Researcher: The target is an EthD domain-containing protein from an Acidimicrobiaceae bacterium: MLELVGFGSDSAATHEVATRLGGMAYANHPTERDERPYSAMIRVATDNVEAVRSVSDVGMYVCFSRVIKAPVTEPTAERSIATFGLVRNPAMTHRQCDDHWRDTHGPLALRMHLAMCDYSQLAVVDTIHGQVLDGIAMCAFSTRSDLSEKFFNDDDAKRAIIKDVNTFSDAAGSPPRVVLQQLI

The starting minibinder is: SEDEYEKVKVASLEDLYNEIKKVLAGLKFKLYISEKDGKYIIEMENVDTGKKLTAEVEFGDDYAKVRYVVE

Computed backbone of the complex, before any changes:
């Protein structure tokens, strides 16, 4: 379904706004370094654009979410979410990038990231402000250690994922990974 | 193509439209609804930017199968 997605620098304010609007809020994982592109993320279905904007100083997007792998159990505080911004391969249109990401990369990711317990693709419909993105990937693991040590099944899985990512994305132009914890 | 659809718990086109409007009503999107080949087509366009999203919808008993396509 459609969502507003915001990235900002104030996790307490983000938590408060998400609570008030019935959305989700995320903060940087405690192990993240201080020089991250953002420190908070909100996801919410609301018509209150200005409330979301007030906590989205880094960027704000209209997205629709695809749940590629649903969580089996309730999230715990130990869940760690590798979050990636996607900028399309400049040789592709936005639609071509999204079609490949959904139809080719999605199934591949399910095979190559077996330790990943929750996977969502946030397809960007519109960049309200911030860096123009084509998508936002949210790859959750049960623990931070699982994320660090088991992101890929093995070296062959890593090579397969990187090869496919290079076909539809501009890896150099895409923002760096940020590891998040879900607040609500 | 069945694998490309998302199931949404709604009983009608009106209910699905209201779910979509939760977000788009705060933004400058126009929505156009049509029917083609037994499916509903919801076209969503931001009037300021021209960005487009299309939803192809088929109803079951208490759900809609929805396939989104971005521009």
């Amino acid at each position: 379904m459609l969502e507003l997605v915001g990235f900002g620098s104030d996790s307490a304010a983000t938590h408060e706004v998400a609570t008030r609007l019935g959305g989700m809020a995320y903060a940087n994982h405690p192990t993240e370094r201080d020089e991250r592109p953002y420190s908070a993320m909100i996801r919410v279905a609301t018509d209150n654009v200005e409330a979301v904007r007030s906590v989205s100083d880094v960027g704000m997007y209209v997205c629709f979410s695809r749940v590629i792998k649903a969580p089996v159990t309730e999230p715990t505080a130990e869940r760690s979410i590798a979050t990636f911004g996607l900028v399309r391969n400049p040789a592709m249109t936005h639609r071509q990038c999204d079609d490949h990401w959904r139809d080719t990369h999605g199934p591949l990711a399910l095979r190559m990231h077996l330790a990943m317990c929750d996977y969502s693709q946030l397809a960007v419909v519109d960049t309200i402000h911030g860096q123009v993105l084509d998508g936002i990937a949210m790859c959750a693991f049960s623990t931070r250690s699982d994320l660090s040590e088991k992101f890929f099944n093995d070296d062959d899985a890593k090579r397969a994922i990187i090869k496919d990512v290079n076909t539809f994305s501009d890896a150099a132009g895409s923002p760096p990974r940020v590891v998040l914890q879900q607040l609500i | 193509s069945e694998d490309e659809y998302e199931k949404v718990k709604v009983a009608s086109l009106e209910d699905l439209y209201n779910e979509i409007k939760k977000v788009l009503a705060g933004l400058k999107f126009k929505l156009y609804i049509s029917e083609k080949d037994g499916k509903y087509i919801i076209e969503m366009e931001n009037v300021d930017t021209g960005k487009k999203l299309t939803a192809e919808v088929e109803f079951g008993d208490d759900y809609a199968k929805v396939r989104y396509v971005v521009e």

All structures and effects here come from comparing computed models, not from measurements.

What do the binder mutations E6H, V23A, L24F and L53K do?

Modeller: They are predicted to be strongly deleterious. In the parent, Val23 sits against target Leu2, Glu3, Leu4 and Ala45, and Leu53 against target Leu2, Phe64 and Val125. Shrinking one and charging the other may spoil this largely hydrophobic packing. The mutant has no reliable pose, so its contacts are unknown.

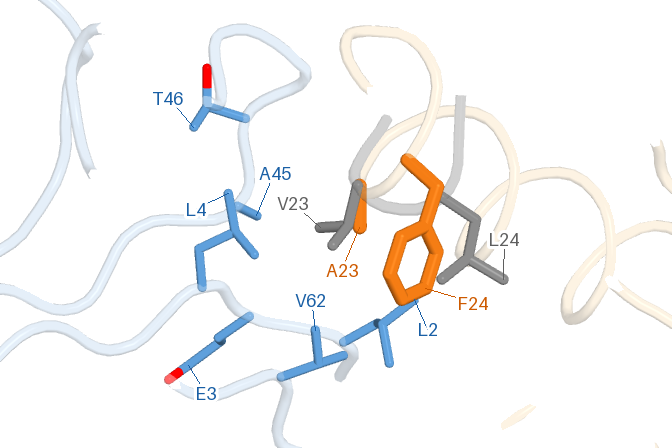
V23A and L24F near target Leu2, Glu3, Leu4 and Ala45, with old side chains gray, new ones orange and target residues blue. Here and below, any dashes link polar atoms that lie close in one sampled model; only those that persist from model to model count as bonds in the text.

Researcher: What about E4F, E6M, F29M and Y68I?

Modeller: The prediction is strongly deleterious, with no dependable placement. Removing binder Glu4 could ease repulsion from target Asp103, but the mutant also replaces the rings resting on target Val125 and Phe64, at positions 29 and 68.

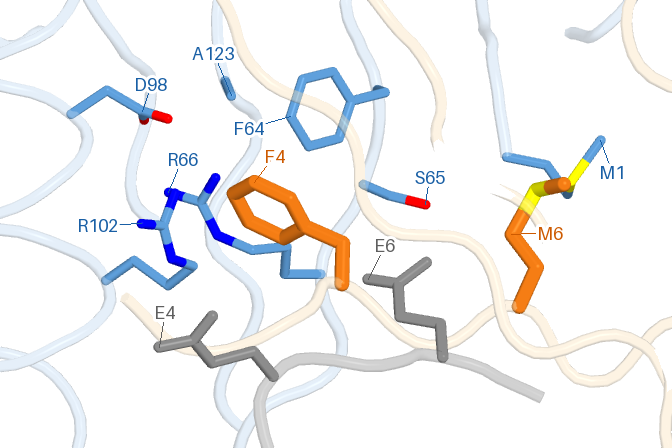
E4F and E6M, overlaid on the parent's pose, near target Arg66 and Arg102.

Researcher: And K22N with L24F, both in the helix?

Modeller: This pair is predicted to be strongly deleterious and leaves the pose uncertain. Binder Lys22 hydrogen-bonds to target Asp47 backbone to backbone, which asparagine could also do. However, asparagine favors helices less, and phenylalanine at 24 might crowd target Leu2.

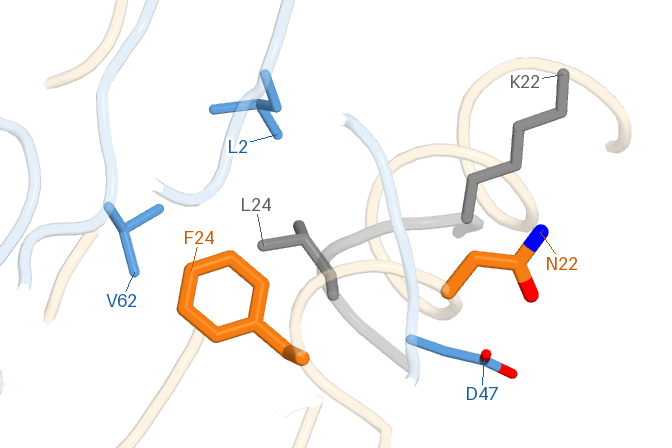
K22N and L24F near target Leu2 and Asp47.

Researcher: How do I20L and F29I fare?

Modeller: They come out as strongly deleterious, with no clear docking. Binder Ile20 grazes target Leu2, while Phe29 lies on target Val125. Both stay hydrophobic, so shape may matter, perhaps within the binder's own core.

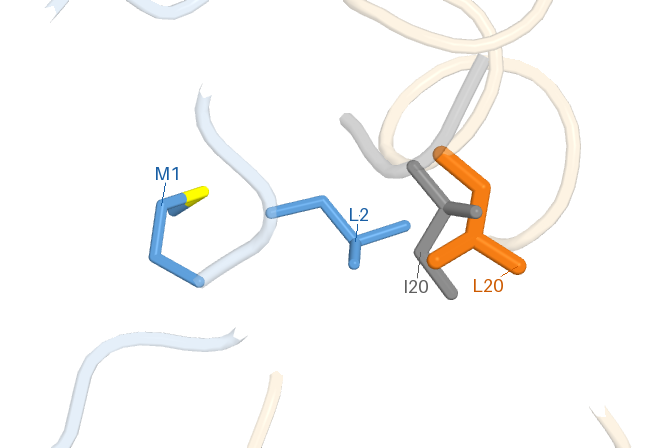
I20L near target Met1 and Leu2.

Researcher: Take E19L, L24F, G26N and L53F.

Modeller: A strongly deleterious effect is predicted, without a trustworthy pose. Binder Glu19 and Gly26 are peripheral, but Leu24 and Leu53 both meet target Leu2, where two added rings may not fit.

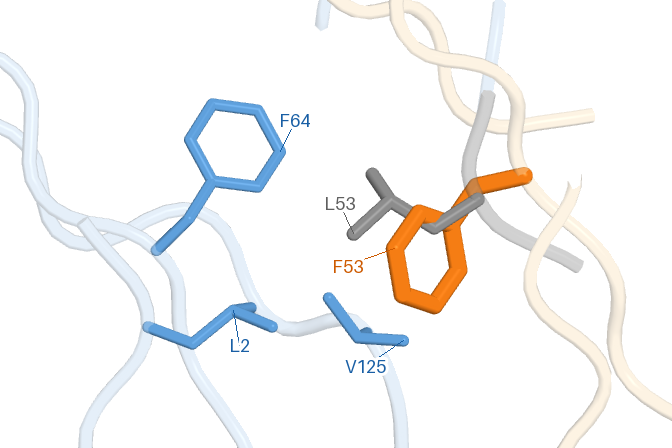
L53F, overlaid on the parent's pose, near target Leu2, Phe64 and Val125.

Researcher: What of N46Q, L53Q, V69A and E71W?

Modeller: These are predicted to be strongly deleterious, and the binder finds no definite position. Lengthening its Asn46 could disturb the hydrogen bond to target Asp126, and glutamine at 53 brings a polar group to a hydrophobic patch.

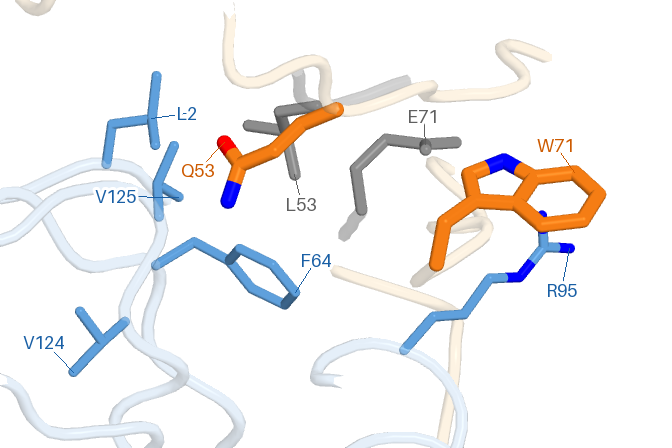
L53Q and E71W, overlaid on the parent's pose, near target Phe64, Arg95 and Val125.

Researcher: Suppose the mutations are I20D, K51R and V70R.

Modeller: The predicted effect is strongly deleterious, with the complex unresolved. Binder Val70 nestles against target Phe64, His94 and Asp98. Arginine might pair with that aspartate but is probably too long, and aspartate at 20 could destabilize the binder's helix.

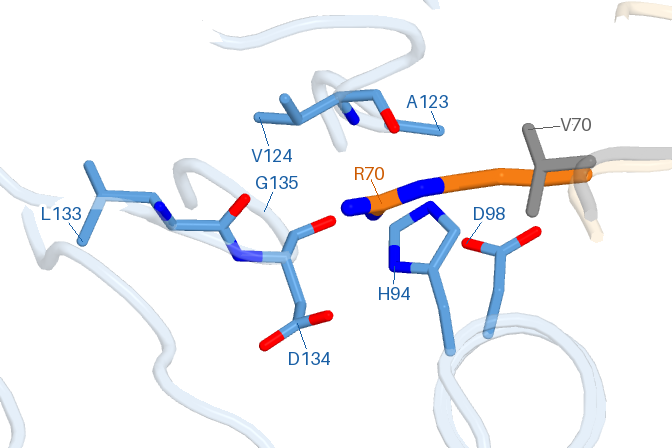
V70R, overlaid on the parent's pose, near target His94, Asp98 and Ala123.

Researcher: How about E6V, V23K and Y68W?

Modeller: That set is predicted to be strongly deleterious, with no credible pose. Lysine puts a charge where binder Val23 fits against target Leu2 and Leu4, and tryptophan adds bulk beside target Phe64. Either could be costly.

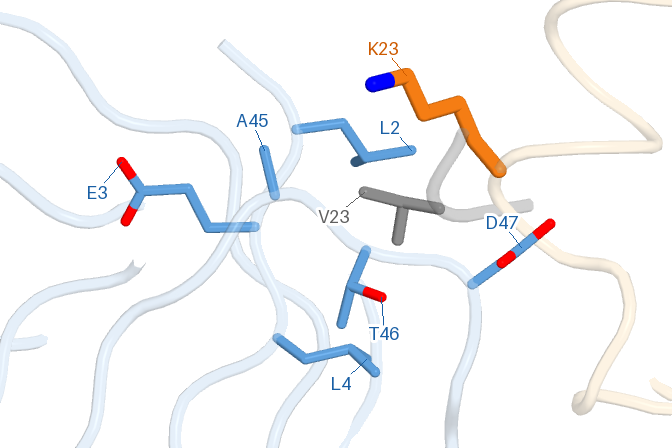
V23K near target Leu2, Glu3, Leu4 and Ala45.

Researcher: And E19N, I20F, L27K and K51R?

Modeller: They are predicted to be deleterious, though less severely, and placement remains doubtful. Binder Leu27 reaches from a loop to target Val49 and Val62, nonpolar partners unlikely to suit lysine.

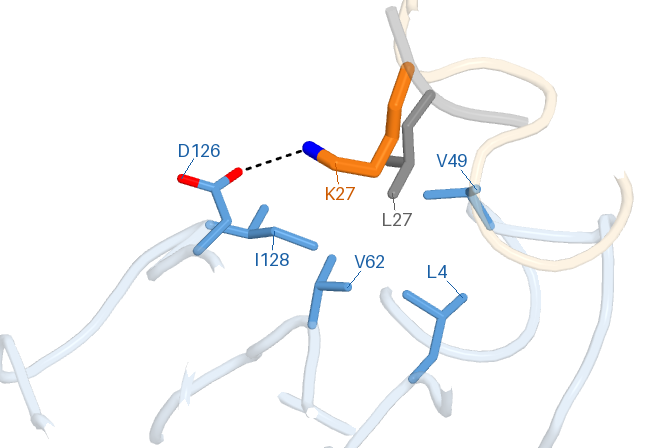
L27K near target Leu4, Val49, Val62 and Ile128.

Researcher: What happens with E6K, L53M, Y68F and V70A?

Modeller: The mutant rates as strongly deleterious and lacks a settled pose. Lysine at 6 may repel target Arg66, and alanine at 70 offers less surface to target Phe64 and His94.

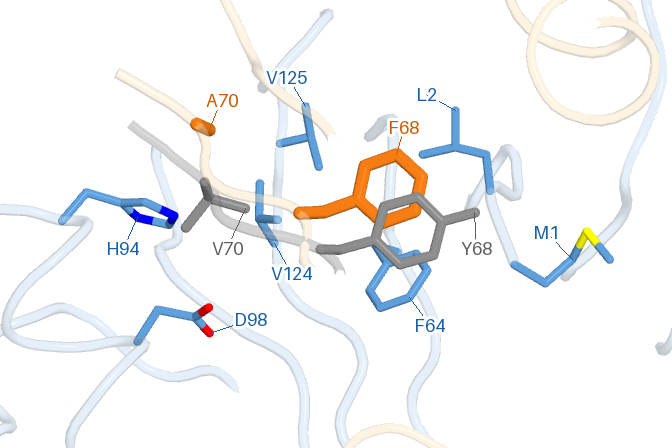
Y68F and V70A near target Phe64, His94 and Asp98.

Researcher: Consider G26L, K51H and L53I.

Modeller: Strongly deleterious is the prediction, with no firm docking. Histidine would largely remove the positive charge beside target Asp126, and isoleucine branches differently against target Val125. The binder's loop may also need glycine's flexibility.

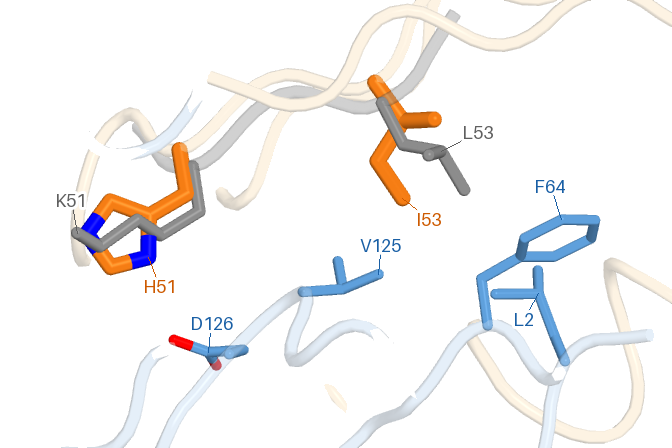
K51H and L53I near target Phe64, Val125 and Asp126.

Researcher: What do E6Y, V8L, K51G and E71A do?

Modeller: They are predicted to be strongly deleterious, leaving the arrangement unclear. Binder Glu6 and Val8 lie against target Arg66 and Met1 respectively, and both grow. Glycine at 51 removes the side chain beside target Asp126 and may loosen the binder's strand.

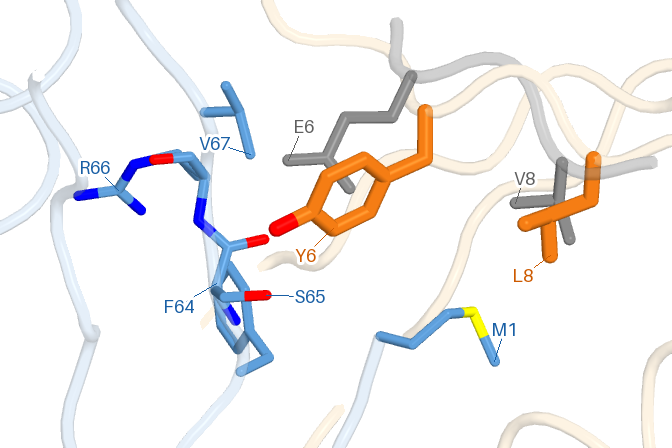
E6Y and V8L, overlaid on the parent's pose, near target Met1 and Arg66.

Researcher: And V23L, L24K, Y68F and E71R?

Modeller: This combination is predicted to be strongly deleterious, without a reliable pose. Lysine at 24 places a charge against target Leu2, while arginine at 71 could repel target Arg95.

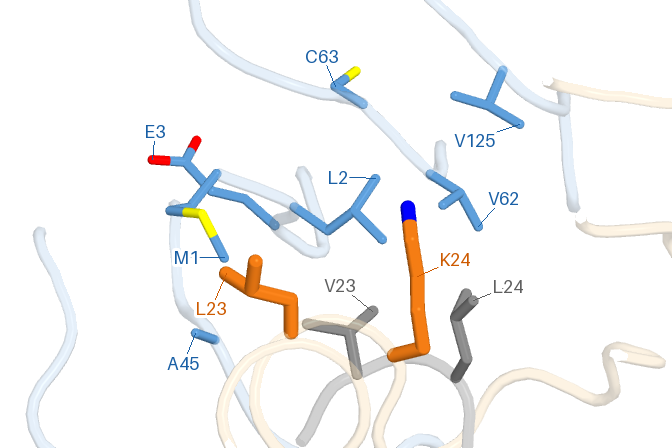
V23L and L24K, overlaid on the parent's pose, near target Leu2, Glu3 and Ala45.

Researcher: How do V8I, N46E and T49S compare?

Modeller: They too come out strongly deleterious, with uncertain placement. Two are conservative, but N46E turns a hydrogen-bond partner of target Asp126 into a like charge, a plausible cause.

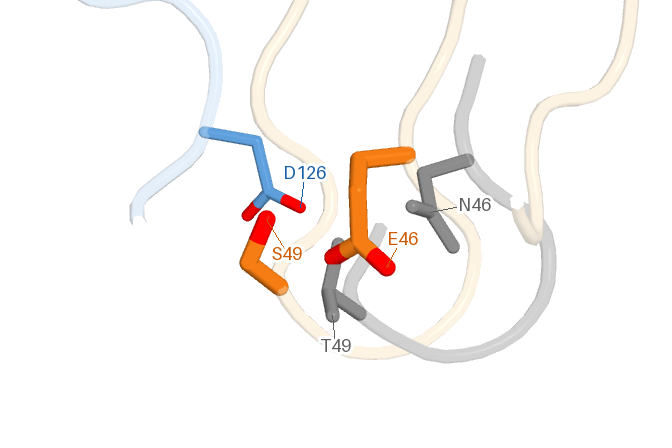
N46E and T49S near target Asp126.

Researcher: What about Y68M and V70I, in the fifth strand?

Modeller: The pair is predicted to be strongly beneficial and becomes the parent. Binder Met68 keeps tyrosine's contact with target Phe64. Ile70 retains target His94 and trades Phe64 and Asp98 for Ala123 and Val125. A flexible chain beside a slightly larger branched one may fill this surface better, though neither mutation is tested alone.

Elsewhere, binder Glu6 gains contact with target Phe64, and Glu6 and Lys51 hydrogen-bond to the backbones of target Val67 and Val125 respectively. Binder Phe29 leaves target Val125, and Asn46 and Lys51 let go of target Asp126.

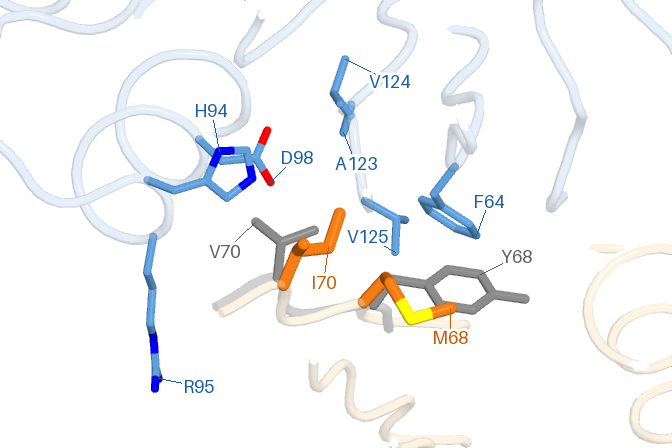
Y68M and V70I near target Phe64, His94, Ala123 and Val125.

Researcher: From that parent, what do K51E, V69E and I70L do?

Modeller: They are predicted to be strongly deleterious, with no dependable pose, so the parent stays. Unlike lysine, glutamate at 51 cannot donate a side-chain hydrogen bond to the backbone of target Val125, and it may repel Asp126. Leucine at 70 may fit less well against target His94 and Ala123.

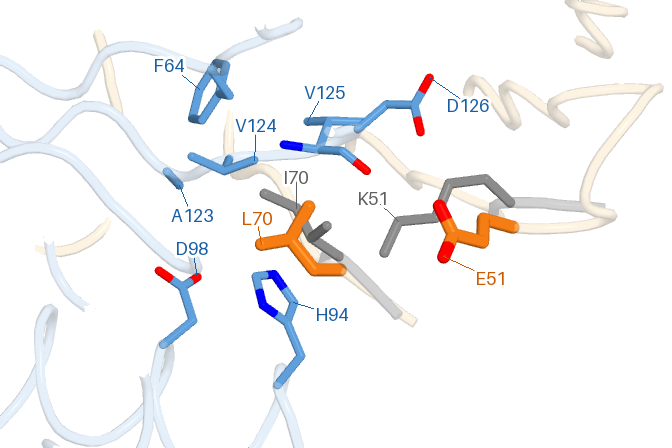
K51E and I70L near target His94, Ala123, Val125 and Asp126.

Researcher: And A11S, L27F, E58I and G60Y?

Modeller: These are predicted to be beneficial, and all are carried forward. Binder Phe27 keeps leucine's contacts with target Val49 and Val62 and extends to Leu4 and Ile128, suggesting that the ring fills a broader hydrophobic patch. Binder Glu4 also comes against target Asp103. The other mutated positions have no persistent target contact, though they could contribute through the fold.

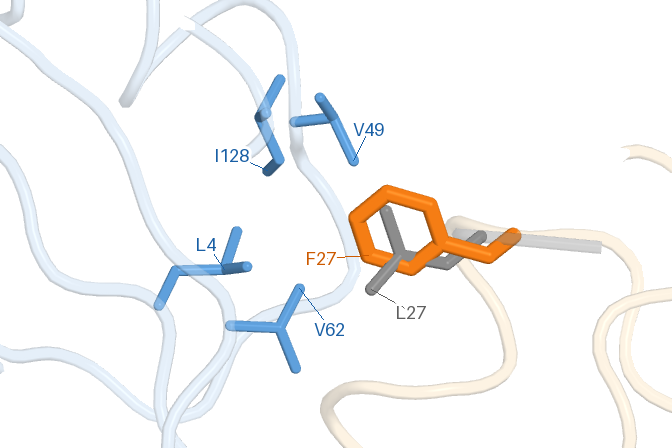
L27F near target Leu4, Val49, Val62 and Ile128.

Researcher: What about E19M, V69E and E71V?

Modeller: A beneficial effect is predicted, making this the parent. Binder Met19 settles onto target Met1, which glutamate only brushed. Position 69 gives up packing on target Arg95 and just skims Phe64 and Arg102, while position 71 loses its salt bridge to Arg95.

Meanwhile, binder Glu4 leaves its packing on target Asp103 and forms a salt bridge with Arg102. Binder Glu6 exchanges target Phe64 and Arg66 for a hydrogen bond to the backbone of Met1, and binder Lys22 meets target Thr46. These gains may outweigh the losses. V69E also appeared in a deleterious mutant, so its own effect is unclear.

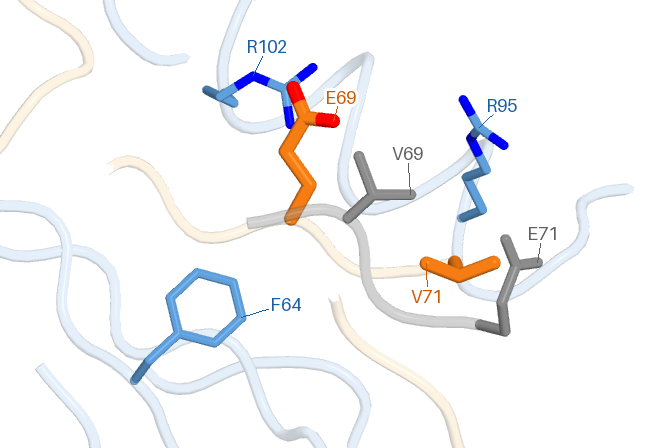
V69E and E71V near target Phe64, Arg95 and Arg102.

Researcher: Which design is best overall?

Modeller: That one, predicted to be far better than the start, with a confidently modelled interface. It carries A11S, E19M, L27F, E58I, G60Y, Y68M, V69E, V70I and E71V: SEDEYEKVKVSSLEDLYNMIKKVLAGFKFKLYISEKDGKYIIEMENVDTGKKLTAEVIFYDDYAKVRMEIV

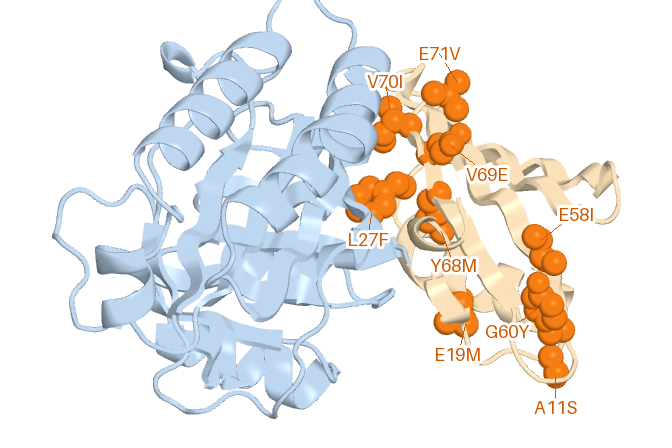
The final complex, with the target pale blue, the binder pale orange and the changed side chains as orange spheres.

Researcher: What does this target want from a binder?

Modeller: The predictions favor well-fitted hydrophobic side chains. The binder's helix covers the target's N-terminal residues with Leu16, Met19, Ile20, Val23 and Leu24, and its Phe27 spans target Leu4, Val49, Val62 and Ile128. Leu53, flexible Met68 and branched Ile70 gather around target Phe64, with Ile70 reaching His94, Ala123 and Val125.

At the edges, they favor polar partners. In the final model, binder Asn46 and Thr49 hydrogen-bond to target Asp126 with Lys51 alongside, and binder Glu4 pairs with target Arg102.

They disfavor charges at binder positions 20, 23, 24, 27, 53 and 70, and acids near target Asp126. Even conservative swaps at 23, 24 and 53 appear only in deleterious mutants, but the mutations always came in groups, so these single-position preferences remain inferences.